Substitutions in a minibinder against a DinB-like domain-containing protein

Target, a DinB-like domain-containing protein: MSISKPSTAKTSDKKKTPDEQVPLRKQLISLLHGGQAHATFDEVINDFPANLRGTVPANLPYSAWQILEHLRITQRDILNFSAPPTGGYHGMKWPEEYWPKSPQPPATNSWDQCIAAIRSDAEHFHSLIENPNSDLYKPFRWGDGQNLLREALLVADHNAYHLGELLVIRRLLGAWPK

Starting binder: GLSLSAEAFRALDIDEAQRYLYRELRRYARRGESPQAFLDAVLENKAASVAQILAARDLVHEYDFFRDRGGFFDD

Modelled complex:
Amino acid sequence: MSISKPSTAKTSDKKKTPDEQVPLRKQLISLLHGGQAHATFDEVINDFPANLRGTVPANLPYSAWQILEHLRITQRDILNFSAPPTGGYHGMKWPEEYWPKSPQPPATNSWDQCIAAIRSDAEHFHSLIENPNSDLYKPFRWGDGQNLLREALLVADHNAYHLGELLVIRRLLGAWPK
Amino acid sequence: GLSLSAEAFRALDIDEAQRYLYRELRRYARRGESPQAFLDAVLENKAASVAQILAARDLVHEYDFFRDRGGFFDD
């Protein structure tokens, strides 16, 4: 169905216009899942030794925990900007609220909880992109010109950058699986 | 150049360095200078540690992500 009738009276079953953004949604989702040419999120965090999660390698600024938690916080911020729970976006203070306070996980279960939150928020964000009623190009009312396309590219770019850092940390600590 | 002396900057721990570098990047931005000019000033600091340099590169990477969220350049 490529064309709707020009005008309809009160009918309950209007045809949808074709979703012209399907090819772009597909490419964005593929990019966000990763795993084409690079290690995936799951491959990098899988079986990360508990005793090394808070270790800052020599000559690097951050531990794996700091990078992982930063990924969670920033992805959640991008999600909240794209679909604010109250219909308006509330910003956070950079850098203090975008990073954890310590290189160490604060509790035994912090690592697993962080991963679970990253996955849950990613599913939510992907659903915004996959929804055929989303307009990837329409600027958010609460923003300054940003749209869902921009936010999708931003989360993909930011995740890839820090996933590369996380992989390097893991290799330097001798914890990359053989 | 950076506002702190080379030795004073080196003495910062990573958390202190992150906050300082954020303020410096804002100063460069208010003067209309590029993130690359800021990073060049950090890279030319003979006393800066590799960890401090990498923290500055991370900040420049995130510059465009968050500068438009409101409050990033407030004060």

All structures and effects on binding described here come from computational prediction, not from laboratory measurement.

Step 1. L54V, in helix 4 of the binder, is predicted to favor binding relative to the starting design. Leucine lies against target loop residues L60 and P61, whereas valine touches only P61. Nearby, binder A51 gains contact with target N59, and binder A55 with target P61, suggesting that a shorter side chain lets the helix settle against the loop. This variant becomes the template, the best design so far and the basis for further substitution.

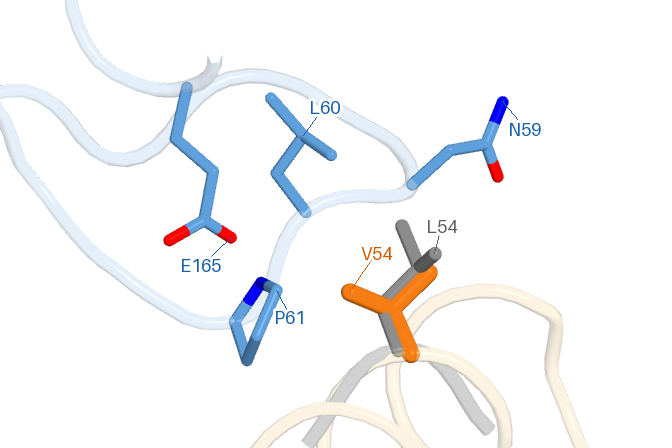
L54V near target N59, L60, P61 and E165, with the old side chain in gray, the new one in orange and target residues in blue. Here and below, any dashes link polar atoms that lie close in one sampled model; only those that persist from model to model count as bonds in the text.

Step 2. For predicted binding, F72V is very harmful. Both side chains at this binder loop position meet target W94, but a small aliphatic group may cover the indole less well than an aromatic ring. Binder F65 also loses its backbone hydrogen bond with target R150 and its contact with target D157. The template keeps F72.

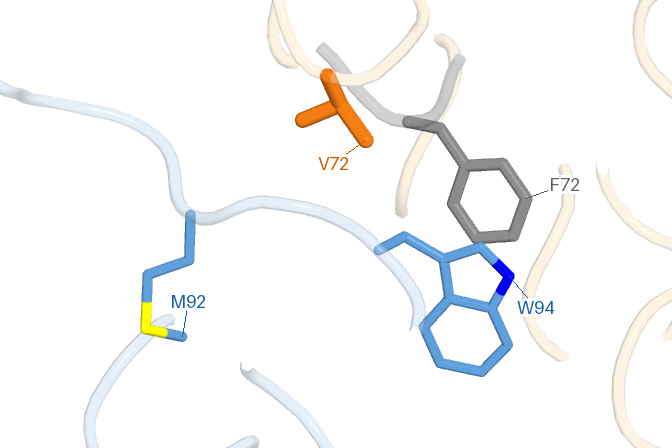
F72V beside target M92 and W94.

Step 3. E62H, in helix 4, is a probable large impairment to binding. The glutamate forms hydrogen bonds with target H70, H158 and H162 and rests on target W94. Histidine keeps these interactions and adds packing against the same histidines, so lost contacts do not explain the result. A carboxylate may simply complement a histidine cluster better than another imidazole does. E62 is retained.

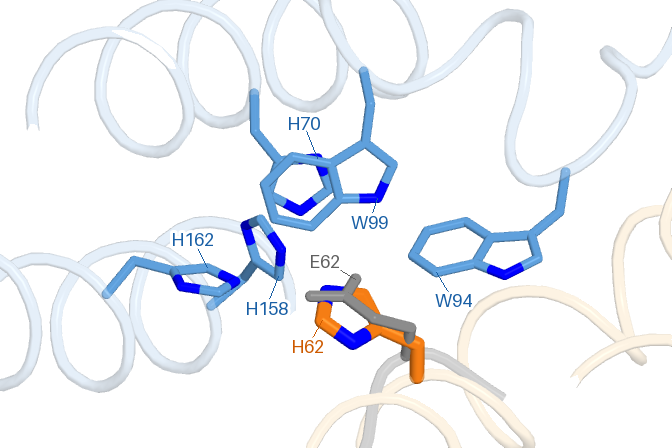
E62H among target H70, W94, W99, H158 and H162.

Step 4. With F72Y in the binder loop, computed affinity falls far below that of the template. Tyrosine still contacts target W94, as phenylalanine does, but binder F66 loses its own contact with that tryptophan. The added hydroxyl may disturb the arrangement of these rings, and aromatic character alone appears insufficient. The substitution is dropped.

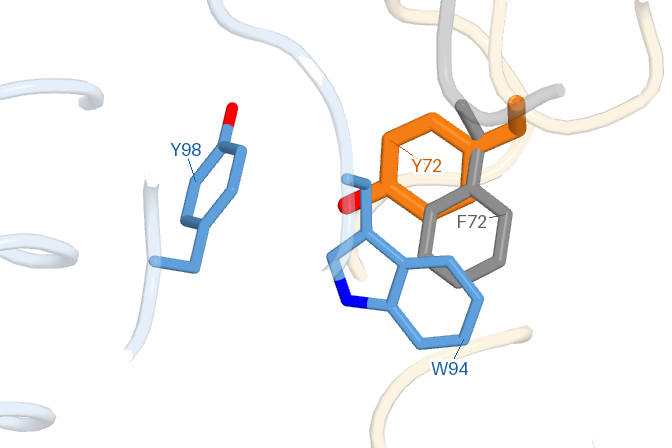
F72Y beside target W94 and Y98.

Step 5. I14N, in helix 2, is predicted to favor binding strongly. Asparagine touches target P61 just as isoleucine does, so the local contact does not account for the gain. Elsewhere, binder Q18 picks up target P95 and W99, and binder A51 reaches target P61. A polar residue here may allow helix 2 to seat more comfortably. I14N joins L54V in the template.

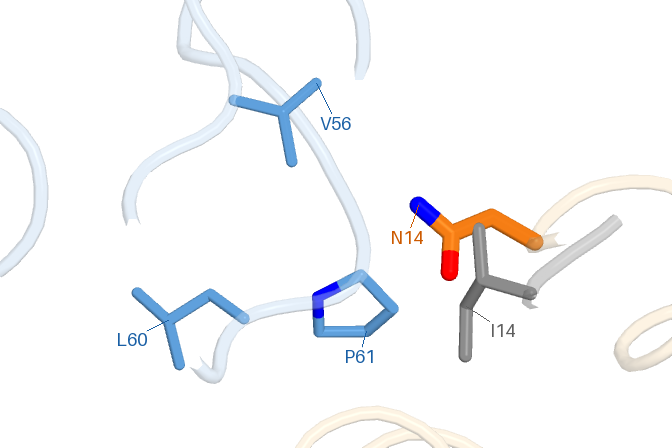
I14N near target V56, L60 and P61.

Step 6. For modelled binding, R69L in helix 4 is highly detrimental. The arginine forms salt bridges with target D77 and E151, donates a hydrogen bond to target Y89 and lies along target I78 and F81. Leucine keeps the F81 contact and has a backbone hydrogen bond with Y89, but cannot pair with the acids. Loss of this charge complementarity is the likely cost, and R69 stays.

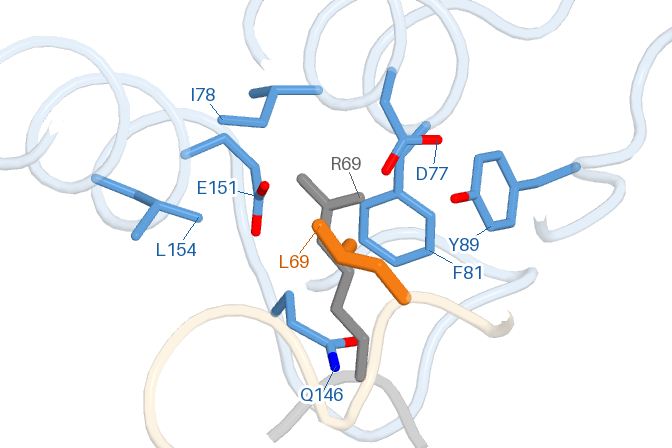
R69L with target D77, I78, F81, Y89 and E151 among the surrounding residues.

Step 7. F66R, in helix 4, probably impairs binding severely. The phenyl ring occupies a largely nonpolar site formed by target T74, I78, W94, L154 and H158. Arginine trades that packing for a hydrogen bond to target T74 and a contact with target Y98. Although binder N14 and Q18 gain hydrogen bonds to the target, these polar interactions apparently cannot replace a well-enclosed ring. The template is unchanged.

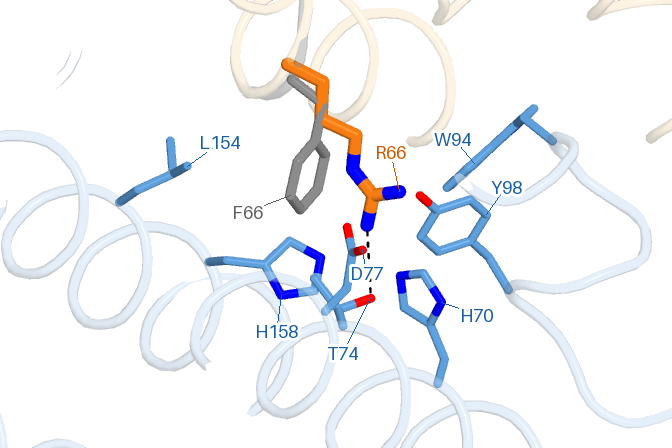
F66R amid target residues including T74, W94, Y98, L154 and H158.

Step 8. The D68N variant, altered in helix 4, has a much lower predicted affinity than the template. Asparagine preserves the backbone hydrogen bond with target Q146, but loses the packing against that residue and the salt bridge to target R150. Binder R69 also comes close to the like-charged R150. Because the two side chains are nearly the same shape, the comparison points to the negative charge as the useful feature. D68 is kept.

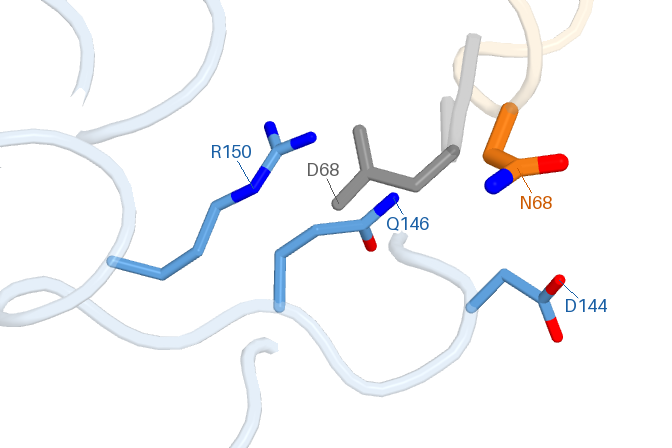
D68N near target D144, Q146 and R150.

Step 9. Q18M, in helix 2, is predicted to disfavor binding. Methionine maintains the glutamine's contacts with target P95 and W99 and adds target Y62, so local packing offers no clear explanation. The cost may lie farther away, where binder F65 parts from target Y161 and binder R69 loses its hydrogen bond to target Y89. The template retains Q18.

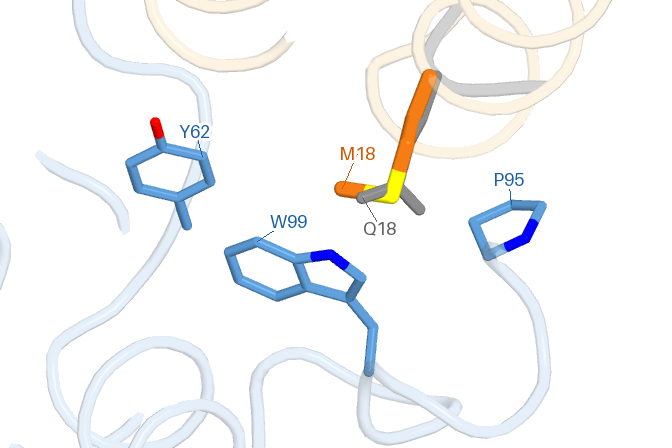
Q18M beside target Y62, P95 and W99.

Step 10. For computed binding, F72D in the binder loop is very damaging. The contact with target W94 disappears, and the aspartate only grazes target K93. A short, charged side chain is a poor partner for an indole face. Together with the valine and tyrosine variants, this suggests a preference for a large, wholly nonpolar ring, and F72 remains.

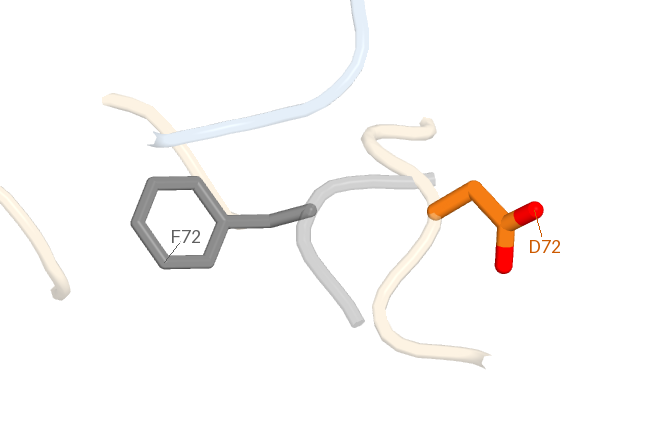
F72D, with the previous binder superimposed on the new pose and no target residue near enough to be drawn.

Step 11. R69D, in helix 4, is a probable major setback for binding. The arginine's salt bridges to target D77 and E151 are lost, and the new carboxylate sits near the like-charged E151. Aspartate does pair with target R150, but binder D68 loses its own bridge to that residue. As with leucine, the acidic patch is left without its partner, which plausibly explains the decline. The substitution is not carried forward.

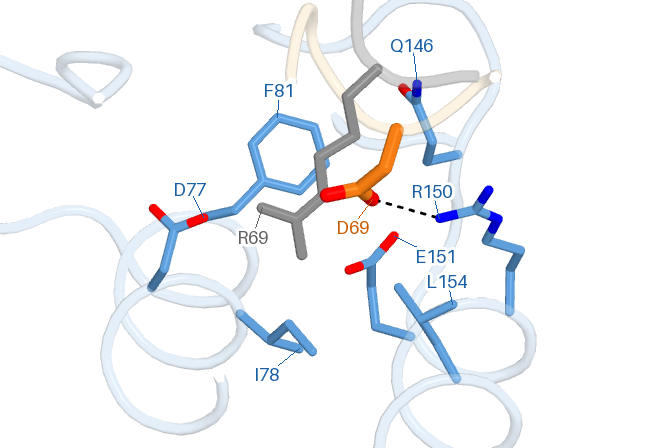
R69D among target residues including D77, F81, R150 and E151.

Step 12. With V50Q in helix 4, expected affinity decreases sharply relative to the template. Either side chain touches target N59, and binder A51 even gains a main-chain hydrogen bond to it. Farther along the helix, however, binder F65 loses target D157 and Y161, and binder F66 loses target I78. The longer, polar residue may shift the helix, although the local contacts do not explain so large an effect. V50 stays.

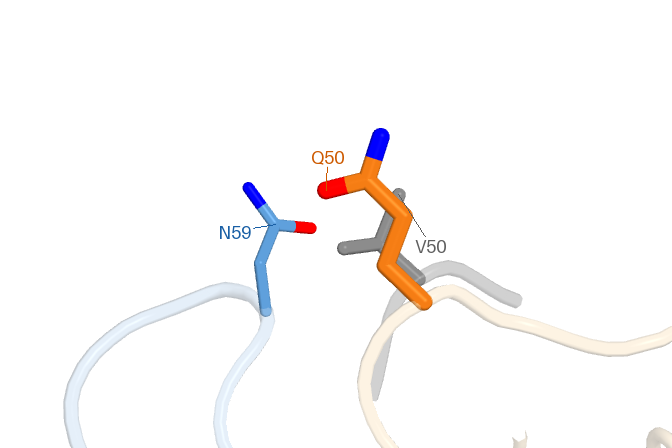
V50Q beside target N59.

Step 13. V54M, in helix 4, is predicted to disfavor binding strongly. In the current template the valine meets both target L60 and P61, while methionine meets only P61. Binder A51 also separates from P61, and binder D68 no longer packs against target Q146. Since valine outperforms both leucine and methionine, there seems to be room for only a compact side chain here. The template keeps V54.

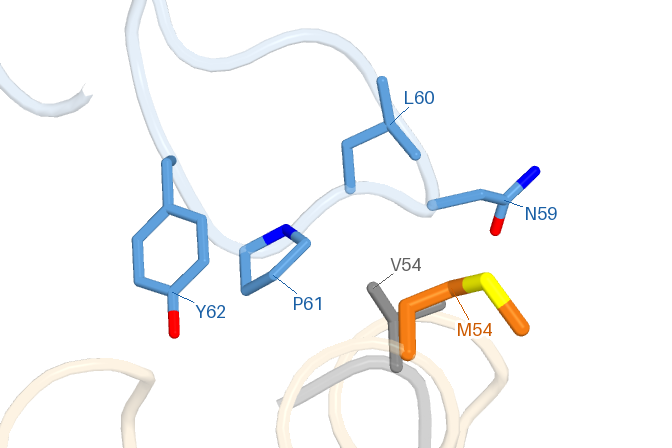
V54M near target N59, L60, P61 and Y62.

Step 14. For predicted binding, F65I in helix 4 is harmful. Phenylalanine spreads across target L154, D157, H158 and Y161, of which isoleucine reaches only H158. The backbone hydrogen bond with target R150 survives, and binder D75 gains one with target K93. The breadth of the ring therefore appears to matter beyond its hydrophobicity, and F65 is retained.

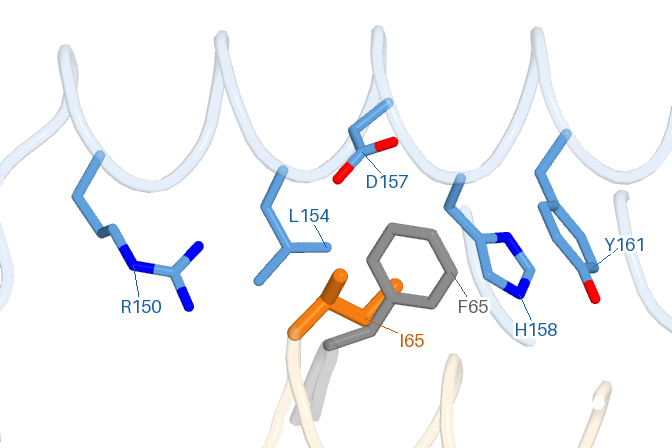
F65I beside target R150, L154, D157, H158 and Y161.

Step 15. A51H, in helix 4, probably impairs binding. Histidine contacts target N59, L60 and P61, as alanine does, and the only lost interaction is the distant hydrogen bond from binder R69 to target Y89. The contacts give no clear cause, though the imidazole may crowd the target loop without finding a new partner. A51 stays in the template.

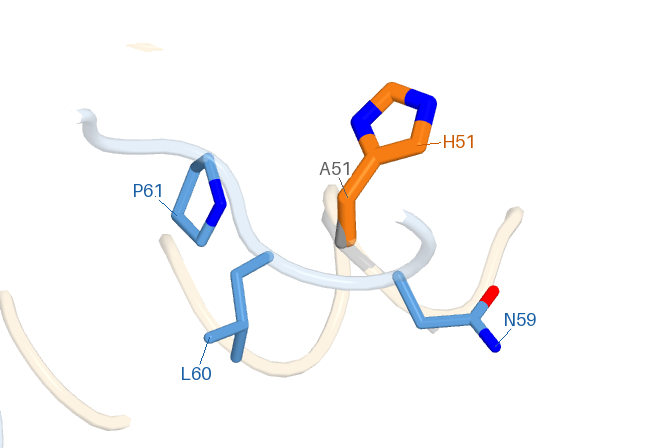
A51H beside target N59, L60 and P61.

The best design overall is L54V/I14N, which has a confidently modelled interface and is predicted to bind far better than the starting binder: GLSLSAEAFRALDNDEAQRYLYRELRRYARRGESPQAFLDAVLENKAASVAQIVAARDLVHEYDFFRDRGGFFDD

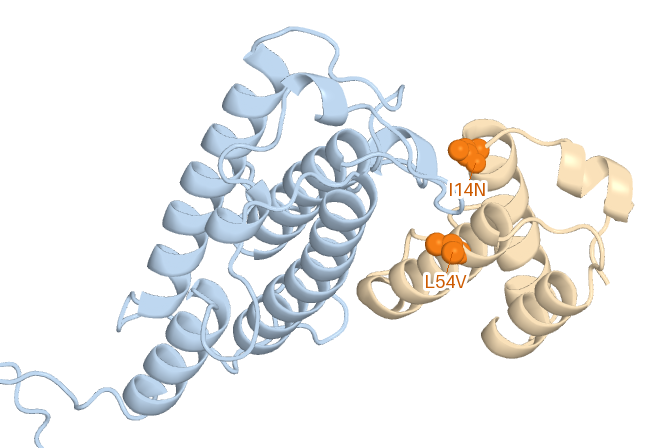
The final complex, with the target in pale blue, the binder in pale orange and the side chains changed by L54V/I14N as orange spheres.

The predictions favor a binder whose helix 4 carries most of the interface through matched charges and broad nonpolar rings. Binder E62 faces target H70, H158 and H162, binder D68 pairs with target R150, and binder R69 bridges target D77 and E151. Removing any of these charges, or reversing that of R69, is strongly disfavored. Phenylalanine is preferred to every alternative tried at binder positions 65, 66 and 72, the first covering the target helix around L154 and H158 and the others meeting target W94. Smaller aliphatic or charged replacements fare worse where tried, as does an added hydroxyl at position 72.

Against the target loop from N59 to P61, the predictions favor compact side chains, namely binder V50, A51 and V54, and longer or bulkier ones are best avoided. In binder helix 2 they favor polar amides, with N14 preferred to isoleucine beside target P61 and Q18 preferred to methionine beside target P95 and W99.